# Editing a minibinder against a bacterial flavodoxin-like domain-containing protein

Target, a bacterial flavodoxin-like domain-containing protein: MKILVVYYSYSGITRRLAEDIALITGGDLREIKPQKPYSFSYNTAVKEAREEIERGYCPPLIQGTESVEDADIIFIGSPNWLKTFAPPVLSFLKAVDLDGKTIIPFCTHGGGGFGRMIEDYKNECKNSIIKEGIALKGDYSFDELKNRLNSNM

Starting binder: VDDLEELPEPGGTREDAQLMNYMDARYQIHEARENGEEPSPRHVRIARKLREILEKSFSPGEIRYFEKRFEEKYGVKLN

Computed backbone of the complex, before any changes:
Amino acid sequence: MKILVVYYSYSGITRRLAEDIALITGGDLREIKPQKPYSFSYNTAVKEAREEIERGYCPPLIQGTESVEDADIIFIGSPNWLKTFAPPVLSFLKAVDLDGKTIIPFCTHGGGGFGRMIEDYKNECKNSIIKEGIALKGDYSFDELKNRLNSNM
Amino acid sequence: VDDLEELPEPGGTREDAQLMNYMDARYQIHEARENGEEPSPRHVRIARKLREILEKSFSPGEIRYFEKRFEEKYGVKLN
């Protein structure tokens, strides 16, 4: 059984969660990197992200679209942006073949959990098994993460 | 970056907002110093206040981790 941990991160919080998941599961870590990073001006980045999400935009990626054929389980991580995954994750979903894969979503959130993120994964990945997933606040504990992983595996 | 107590809740996480606003303020302070200028008192106040808030959730080592990722991602320095 081969585990891949794929993520997009804006501030580094989702990256830290992805690294912890990879540490616990022994999975391989893969970062999704858009060609143009969102502004480090937070208010500007929110406007950029809102416009992209509302129109379903798929930003070009410079990293993360390598084949997933060898993975059995794919963790896919994103911050919760406007109740769903960030646009670079959409670019990833459209770039790789996820048919027959087990997908375990994970996100960091400010209190809204997944929002509509699970529904959006099901809409994009119709031939994948979408698990319940792991939605955590940015200051989660390691024990909390271990418990959520046991529930999904 | 405006008054922290009046910042709107973002479309992302609260921690994303806090971290990015902190690092933006740190960047503005660094840029002023690199230009031979005194940093804006507002940027100094914001950086100090956000650092205090971040330390409630993250260790100093974790904050250094986030700072390094920011510097790499945007090709900037915070010190």
């Amino acid at each position: 059984m081969k585990i891949l941990v794929v993520y997009y991160s804006y501030s580094g919080i989702t990256r830290r969660l992805a690294e912890d998941i990879a540490l616990i599961t022994g999975g391989d870590l893969r970062e999704i990197k858009p060609q143009k990073p969102y502004s480090f001006s937070y208010n500007t980045a929110v406007k950029e992200a809102r416009e992209e999400i509302e129109r379903g935009y798929c930003p070009p990626l410079i990293q993360g679209t390598e084949s997933v054929e060898d993975a059995d389980i794919i963790f896919i991580g994103s911050p919760n942006w406007l109740k769903t995954f960030a646009p670079p994750v959409l670019s990833f979903l459209k770039a790789v073949d996820l048919d027959g894969k087990t997908i375990i979503p994970f996100c960091t959130h400010g209190g809204g959990g997944f929002g509509r993120m699970i529904e959006d994964y099901k809409n994009e990945c119709k031939n994948s098994i979408i698990k319940e997933g792991i939605a955590l606040k940015g200051d989660y504990s390691f024990d909390e993460l271990k418990n959520r992983l046991n529930s999904n595996m | 970056v405006d008054d922290l107590e009046e910042l709107p809740e973002p479309g992302g996480t609260r921690e994303d907002a806090q971290l990015m606003n902190y690092m933006d303020a740190r960047y503005q302070i660094h840029e002023a110093r690199e230009n031979g200028e005194e940093p804006s008192p507002r940027h100094v106040r914001i950086a100090r206040k956000l650092r205090e808030i971040l330390e409630k959730s993250f260790s100093p080592g974790e904050i250094r981790y986030f700072e390094k990722r920011f510097e790499e991602k945007y090709g900037v320095k915070l010190n």

All structures and binding effects described here came from computation, not measurement.

## Step 1: D16N + A17L

D16N + A17L, in helix 1, was predicted to be severely damaging. Binder D16 had hydrogen-bonded to target S11, and binder A17 had rested against target Y42. The variant could not be placed reliably, so the effects of lost charge and added bulk remained unresolved.

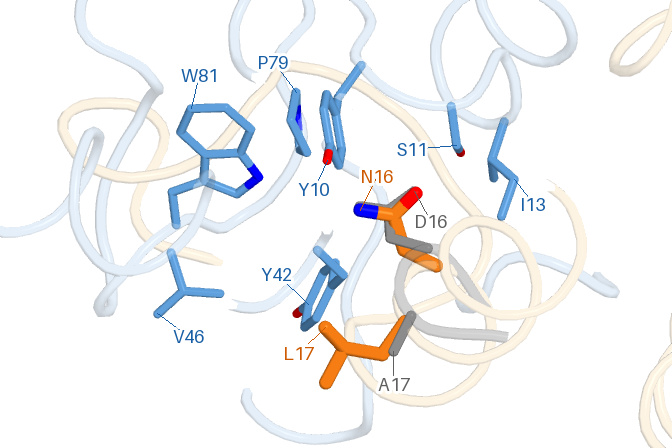
D16N + A17L overlaid on the earlier pose near target S11 and Y42, with old side chains gray, new ones orange and target residues blue. The close-ups each come from a single predicted structure, whose polar contacts are dashed; the description keeps to bonds found in a majority of the models.

## Step 2: Y65Q + Y74L

The calculation strongly disfavored Y65Q + Y74L. In binder helix 3, Y65 had hydrogen-bonded to target R15 and E19, while Y74 had lain against target P37, S39 and F40 and bonded to the Y38 backbone. No dependable complex emerged, suggesting that at least one tyrosine was an anchor.

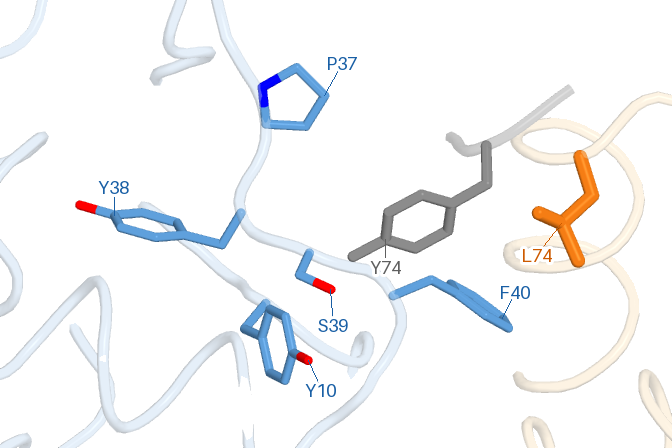
Y74L beside target P37, Y38, S39 and F40.

## Step 3: R14L + D24T

R14L + D24T was predicted to be damaging. In helix 1, position 14 only grazed target G110 with either side chain. Binder T24 kept the aspartate's contact with target F40 and added a hydrogen bond to its backbone, so the contacts did not explain the decline.

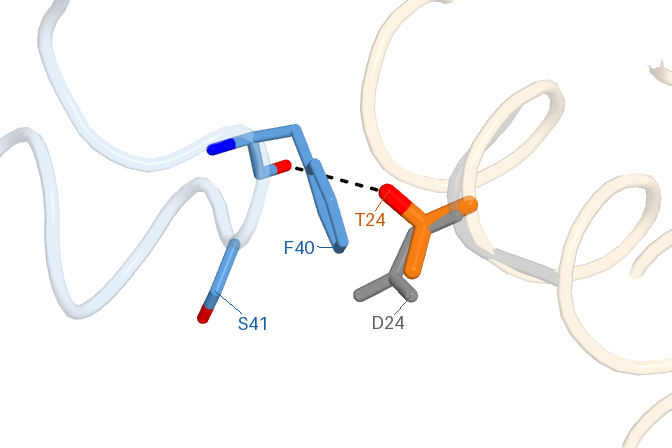
D24T beside target F40 and S41.

## Step 4: G12V + F58W

G12V + F58W was predicted to be tolerated, without gain, and was not kept. Binder loop position 12 went from brushing target N80 and W81 to contacting Y42. Binder W58, in another loop, kept target G138 but exchanged I13 and R16 for D139. Gains and losses may have cancelled.

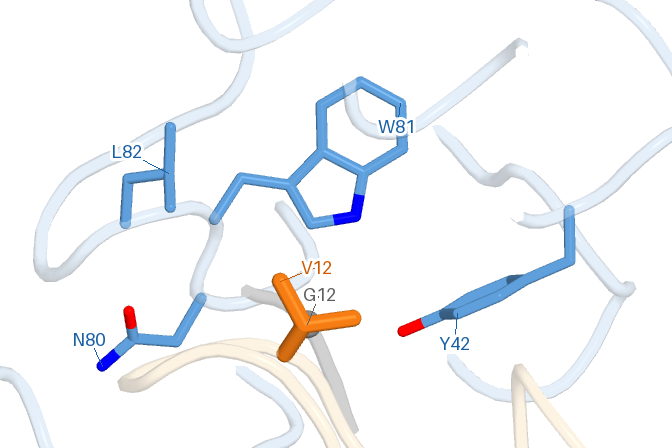
G12V near target Y42, N80 and W81.

## Step 5: D16S + D24S

The calculation was indifferent to D16S + D24S, so the starting binder remained the working design. Binder S16 preserved the hydrogen bond to target S11, and binder S24 still met target F40. Apparently neither helix 1 position strictly needed a negative charge.

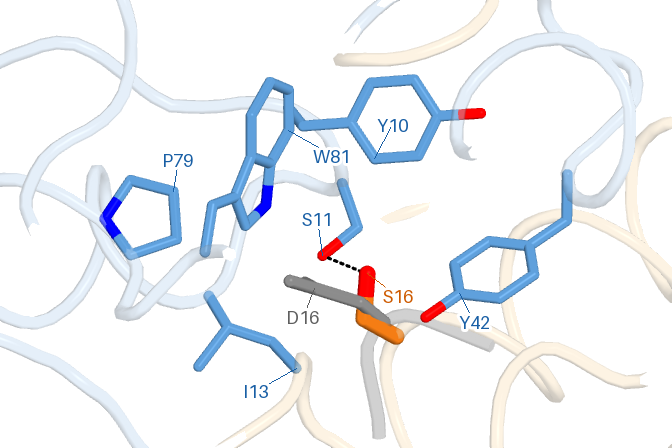
D16S near target Y10, S11 and W81.

## Step 6: D16T + F58D

Heavy damage was predicted for D16T + F58D, with no trustworthy binding geometry. Binder D16 had bonded to target S11, and binder F58 had covered target I13, R16 and G138. A carboxylate probably suited that patch poorly, though the branched threonine could also have disturbed helix 1.

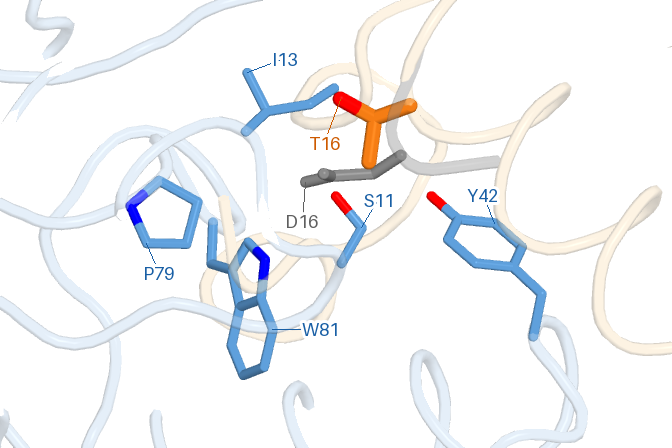
D16T overlaid on the earlier pose near target S11, I13 and W81.

## Step 7: Y27Q + F58N

Y27Q + F58N was strongly disfavored by the calculation. It removed one binder ring from target F40 and another from target I13, R16 and G138, leaving the binder's placement uncertain. Smaller amides presumably could not replace one or both aromatic surfaces.

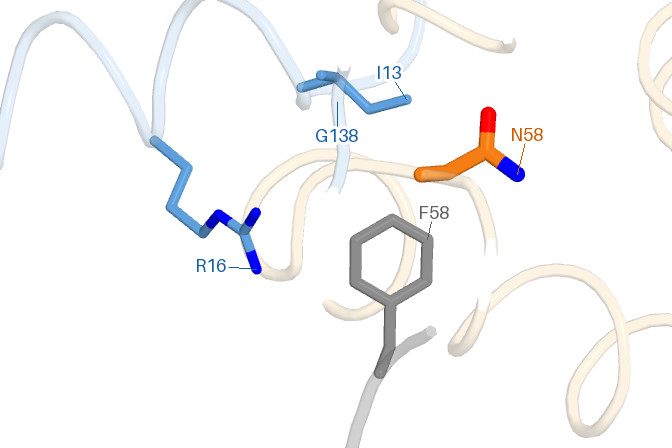
F58N overlaid on the earlier pose near target I13, R16 and G138.

## Step 8: Y27K + E62D

The calculation disfavored Y27K + E62D. Binder K27 in helix 1 still touched target F40, and binder D62 in helix 3 retained the salt bridge to target R16. Elsewhere, binder T13 lost target T108. With both direct contacts surviving, the cause was unclear.

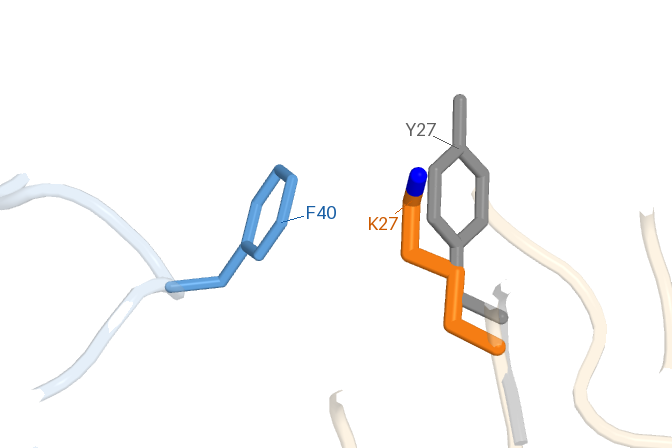
Y27K beside target F40.

## Step 9: R48K + R69D

R48K + R69D was predicted to be advantageous and became the working design. Binder R69, in helix 3, had pressed against the equally positive target R15. The aspartate instead formed a salt bridge with it and hydrogen-bonded to the target G12 backbone. Relieved repulsion was the likeliest explanation, since position 48 in helix 2 made no lasting target contact before or after, but neither edit was tested alone.

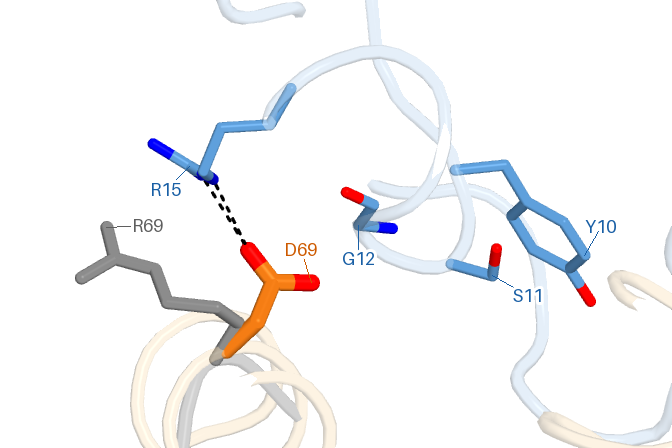
R69D beside target G12 and R15.

## Step 10: D16N + Y74A

Against the new working design, D16N + Y74A was predicted to be highly damaging. Binder N16 still bonded to target S11, but binder A74 retained only target F40, losing P37, S39 and the Y38 backbone bond, and the binder shifted. The missing tyrosine offered a plausible cause, although D16N could have contributed.

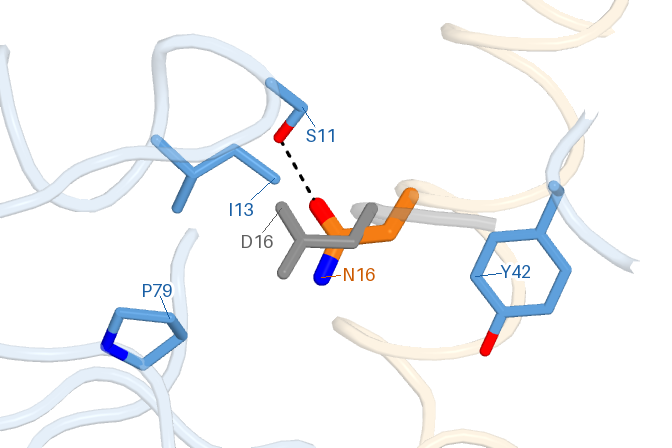
D16N near target S11, I13 and P79.

## Step 11: F66E + Y74M

F66E + Y74M was sharply disfavored by the calculation, which found no reliable docked arrangement. Binder F66 had sat on target G12 and I13, where burying a charge would probably be costly. Methionine at binder position 74 also lacked the hydroxyl to bond with the target Y38 backbone.

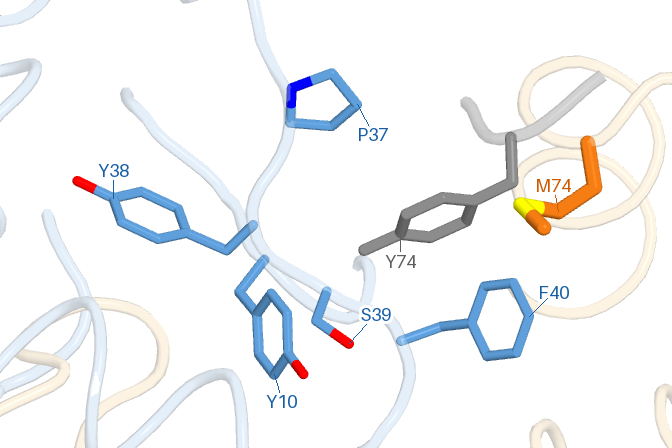
Y74M overlaid on the earlier pose beside target P37, Y38, S39 and F40.

## Step 12: G11F + D16Y

G11F + D16Y was predicted to be damaging. Binder loop position 11, previously without a stable partner, now touched target Y10, Y42, A45, V46, A49 and W81. Binder Y16 traded the target S11 bond for contact with I13 and P79 and hydrogen bonds to T108, while binder Y74 lost target P37. The new packing may have come at the expense of more useful interactions.

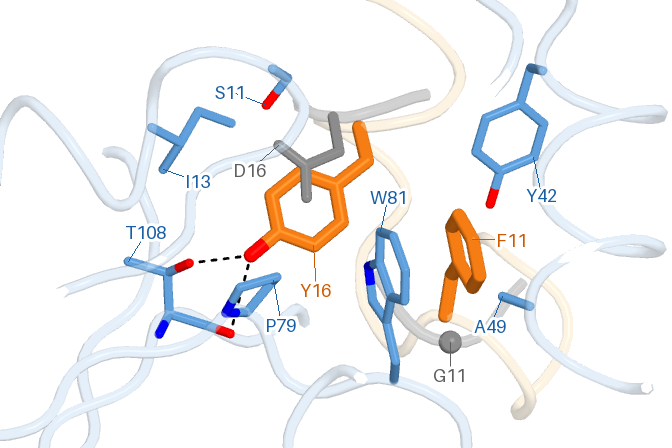
G11F + D16Y among target I13, Y42, W81 and T108.

## Step 13: N21Q + D69R

The calculation disfavored N21Q + D69R. Position 21 in helix 1 only skimmed target Y42 either way. Restoring binder R69 removed the bond to the target G12 backbone and replaced the salt bridge to target R15 with neighboring positive charges, supporting the repulsion inferred in step 9.

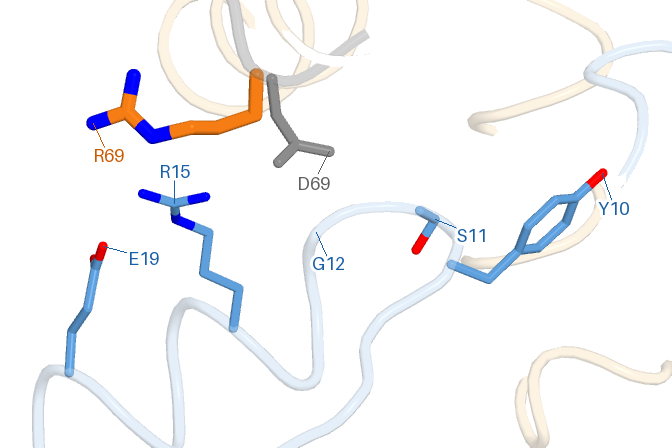
D69R near target G12, R15 and E19.

## Step 14: T13D + D16E

T13D + D16E was favored by the calculation and carried forward. Binder loop position 13 went from glancing contact with target Y42 and G110 to resting on H109. Binder E16 kept the hydrogen bond to target S11, added one to W81 and lay against Y10. Glutamate's extra methylene plausibly supplied the reach, although either edit could have produced the gain.

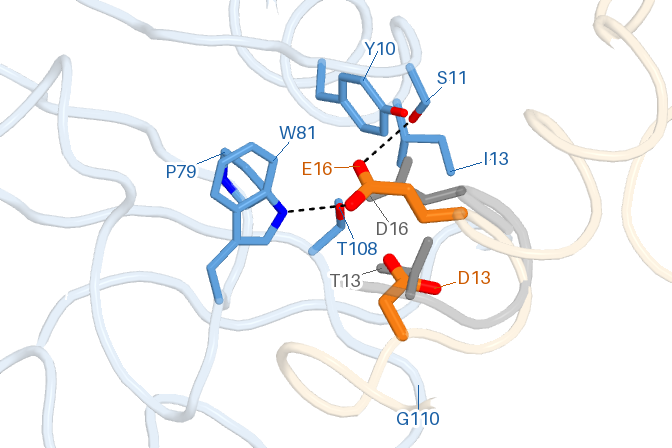
T13D + D16E near target Y10, S11, W81 and G110.

## Step 15: E15Y + F58Y

E15Y + F58Y was predicted to be advantageous, and both edits joined the working design. Binder E15, in helix 1, had hardly reached target I13 and G138. Its replacement spread across target G110, K137, G138 and D139, hydrogen-bonding to D139. Binder Y58 kept target G138, bonded to its backbone and also contacted D139. Tyrosine seemed to suit this loop by combining a flat surface with a hydrogen-bond donor.

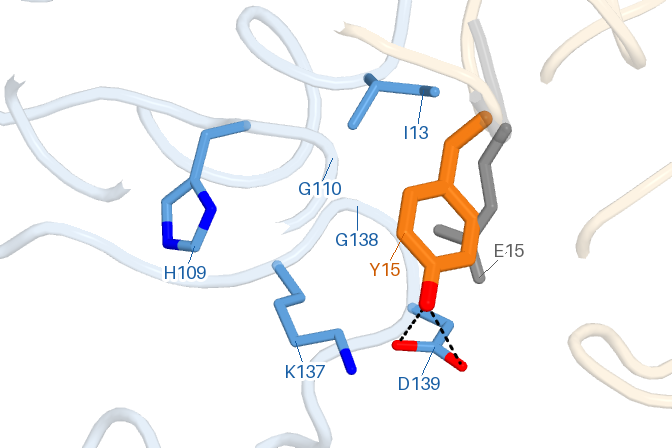
E15Y beside target G110, K137, G138 and D139.

## Step 16: Y58N + F66Q

Severe damage was predicted for Y58N + F66Q. Binder Y58 had engaged target G138 and D139, and binder F66 had covered target G12, I13 and R16. With amides in their place, no convincing complex was found, probably because too much aromatic packing was gone.

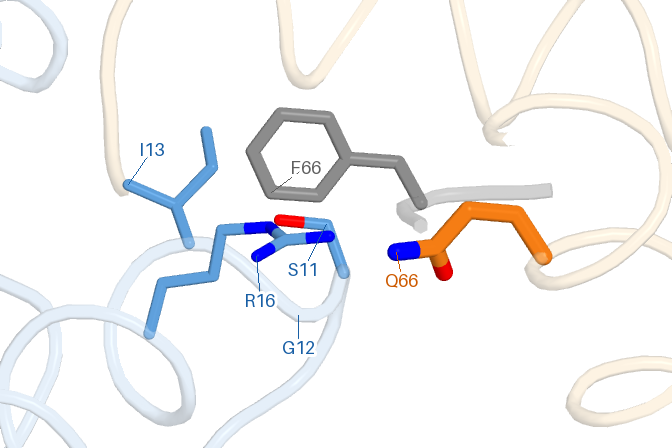
F66Q near target G12, I13 and R16.

## Step 17: Y15R + Y65N

Y15R + Y65N was disfavored by the calculation. Binder R15 made a salt bridge with target D139 but gave up G110, K137 and G138. Binder N65 lost the tyrosine's packing and hydrogen bonds with target R16 and E19, and the binder moved. The new charge pair apparently could not cover those losses.

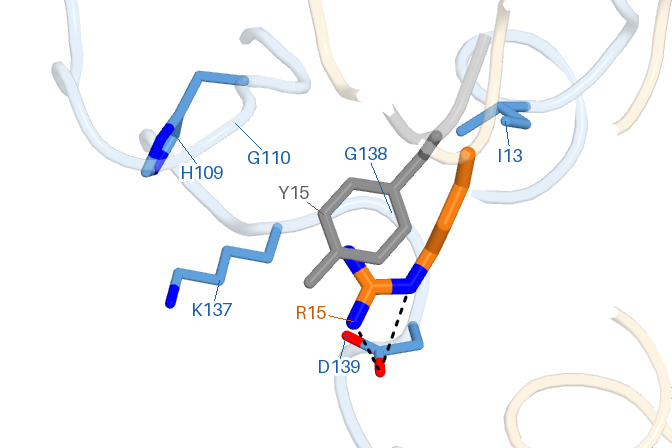
Y15R near target G110, K137 and D139.

## Step 18: P10Y + D69G

P10Y + D69G was predicted to be tolerated but no improvement, and was not kept. Binder loop position 10 lost target Y42. Binder G69 gave up the target G12 bond and R15 salt bridge, while binder D2 gained hydrogen bonds to target N43. Those may have compensated, or avoiding arginine at position 69 may have mattered more than forming the bridge.

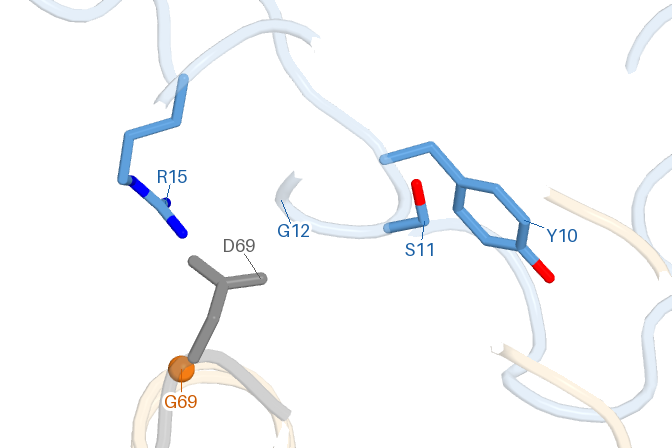
D69G near target G12 and R15.

## The resulting design and what the predictions favor

The best design carried T13D + E15Y + D16E + R48K + F58Y + R69D and was strongly favored over the start by the calculation.

Final binder: VDDLEELPEPGGDRYEAQLMNYMDARYQIHEARENGEEPSPRHVRIAKKLREILEKSYSPGEIRYFEKDFEEKYGVKLN

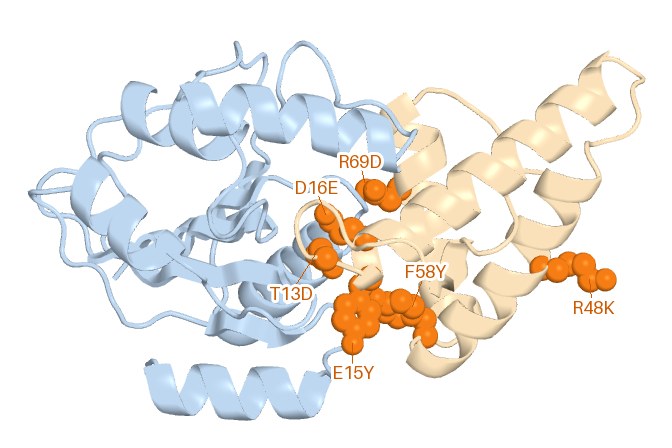
The final complex, with the target pale blue, the binder pale orange and side chains changed from the start as orange spheres.

The predictions favored a binder built around aromatic contacts: Y15 and Y58 on the target loop around G138 and D139, Y65 on target R16 and E19, F66 over target G12 and I13, and Y74 along target P37 to F40. Binder M20, Y27 and F70 added packing around target F40. Because edits came in pairs, these individual roles are inferences.

Among polar positions, the calculation favored binder E16 spanning target S11 and W81, together with binder D13 against target H109. It also favored avoiding positive charge at binder position 69, opposite target R15, with aspartate retained and glycine tolerated. Binder E62 supplied a salt bridge to target R16.

The main thing to avoid, by these predictions, was replacing the rings at binder positions 58, 65, 66 and 74 with nonaromatic side chains, as every pair that did so was disfavored. Adding bulky rings at binder positions 11 and 16 together was also disfavored, despite the extra contacts.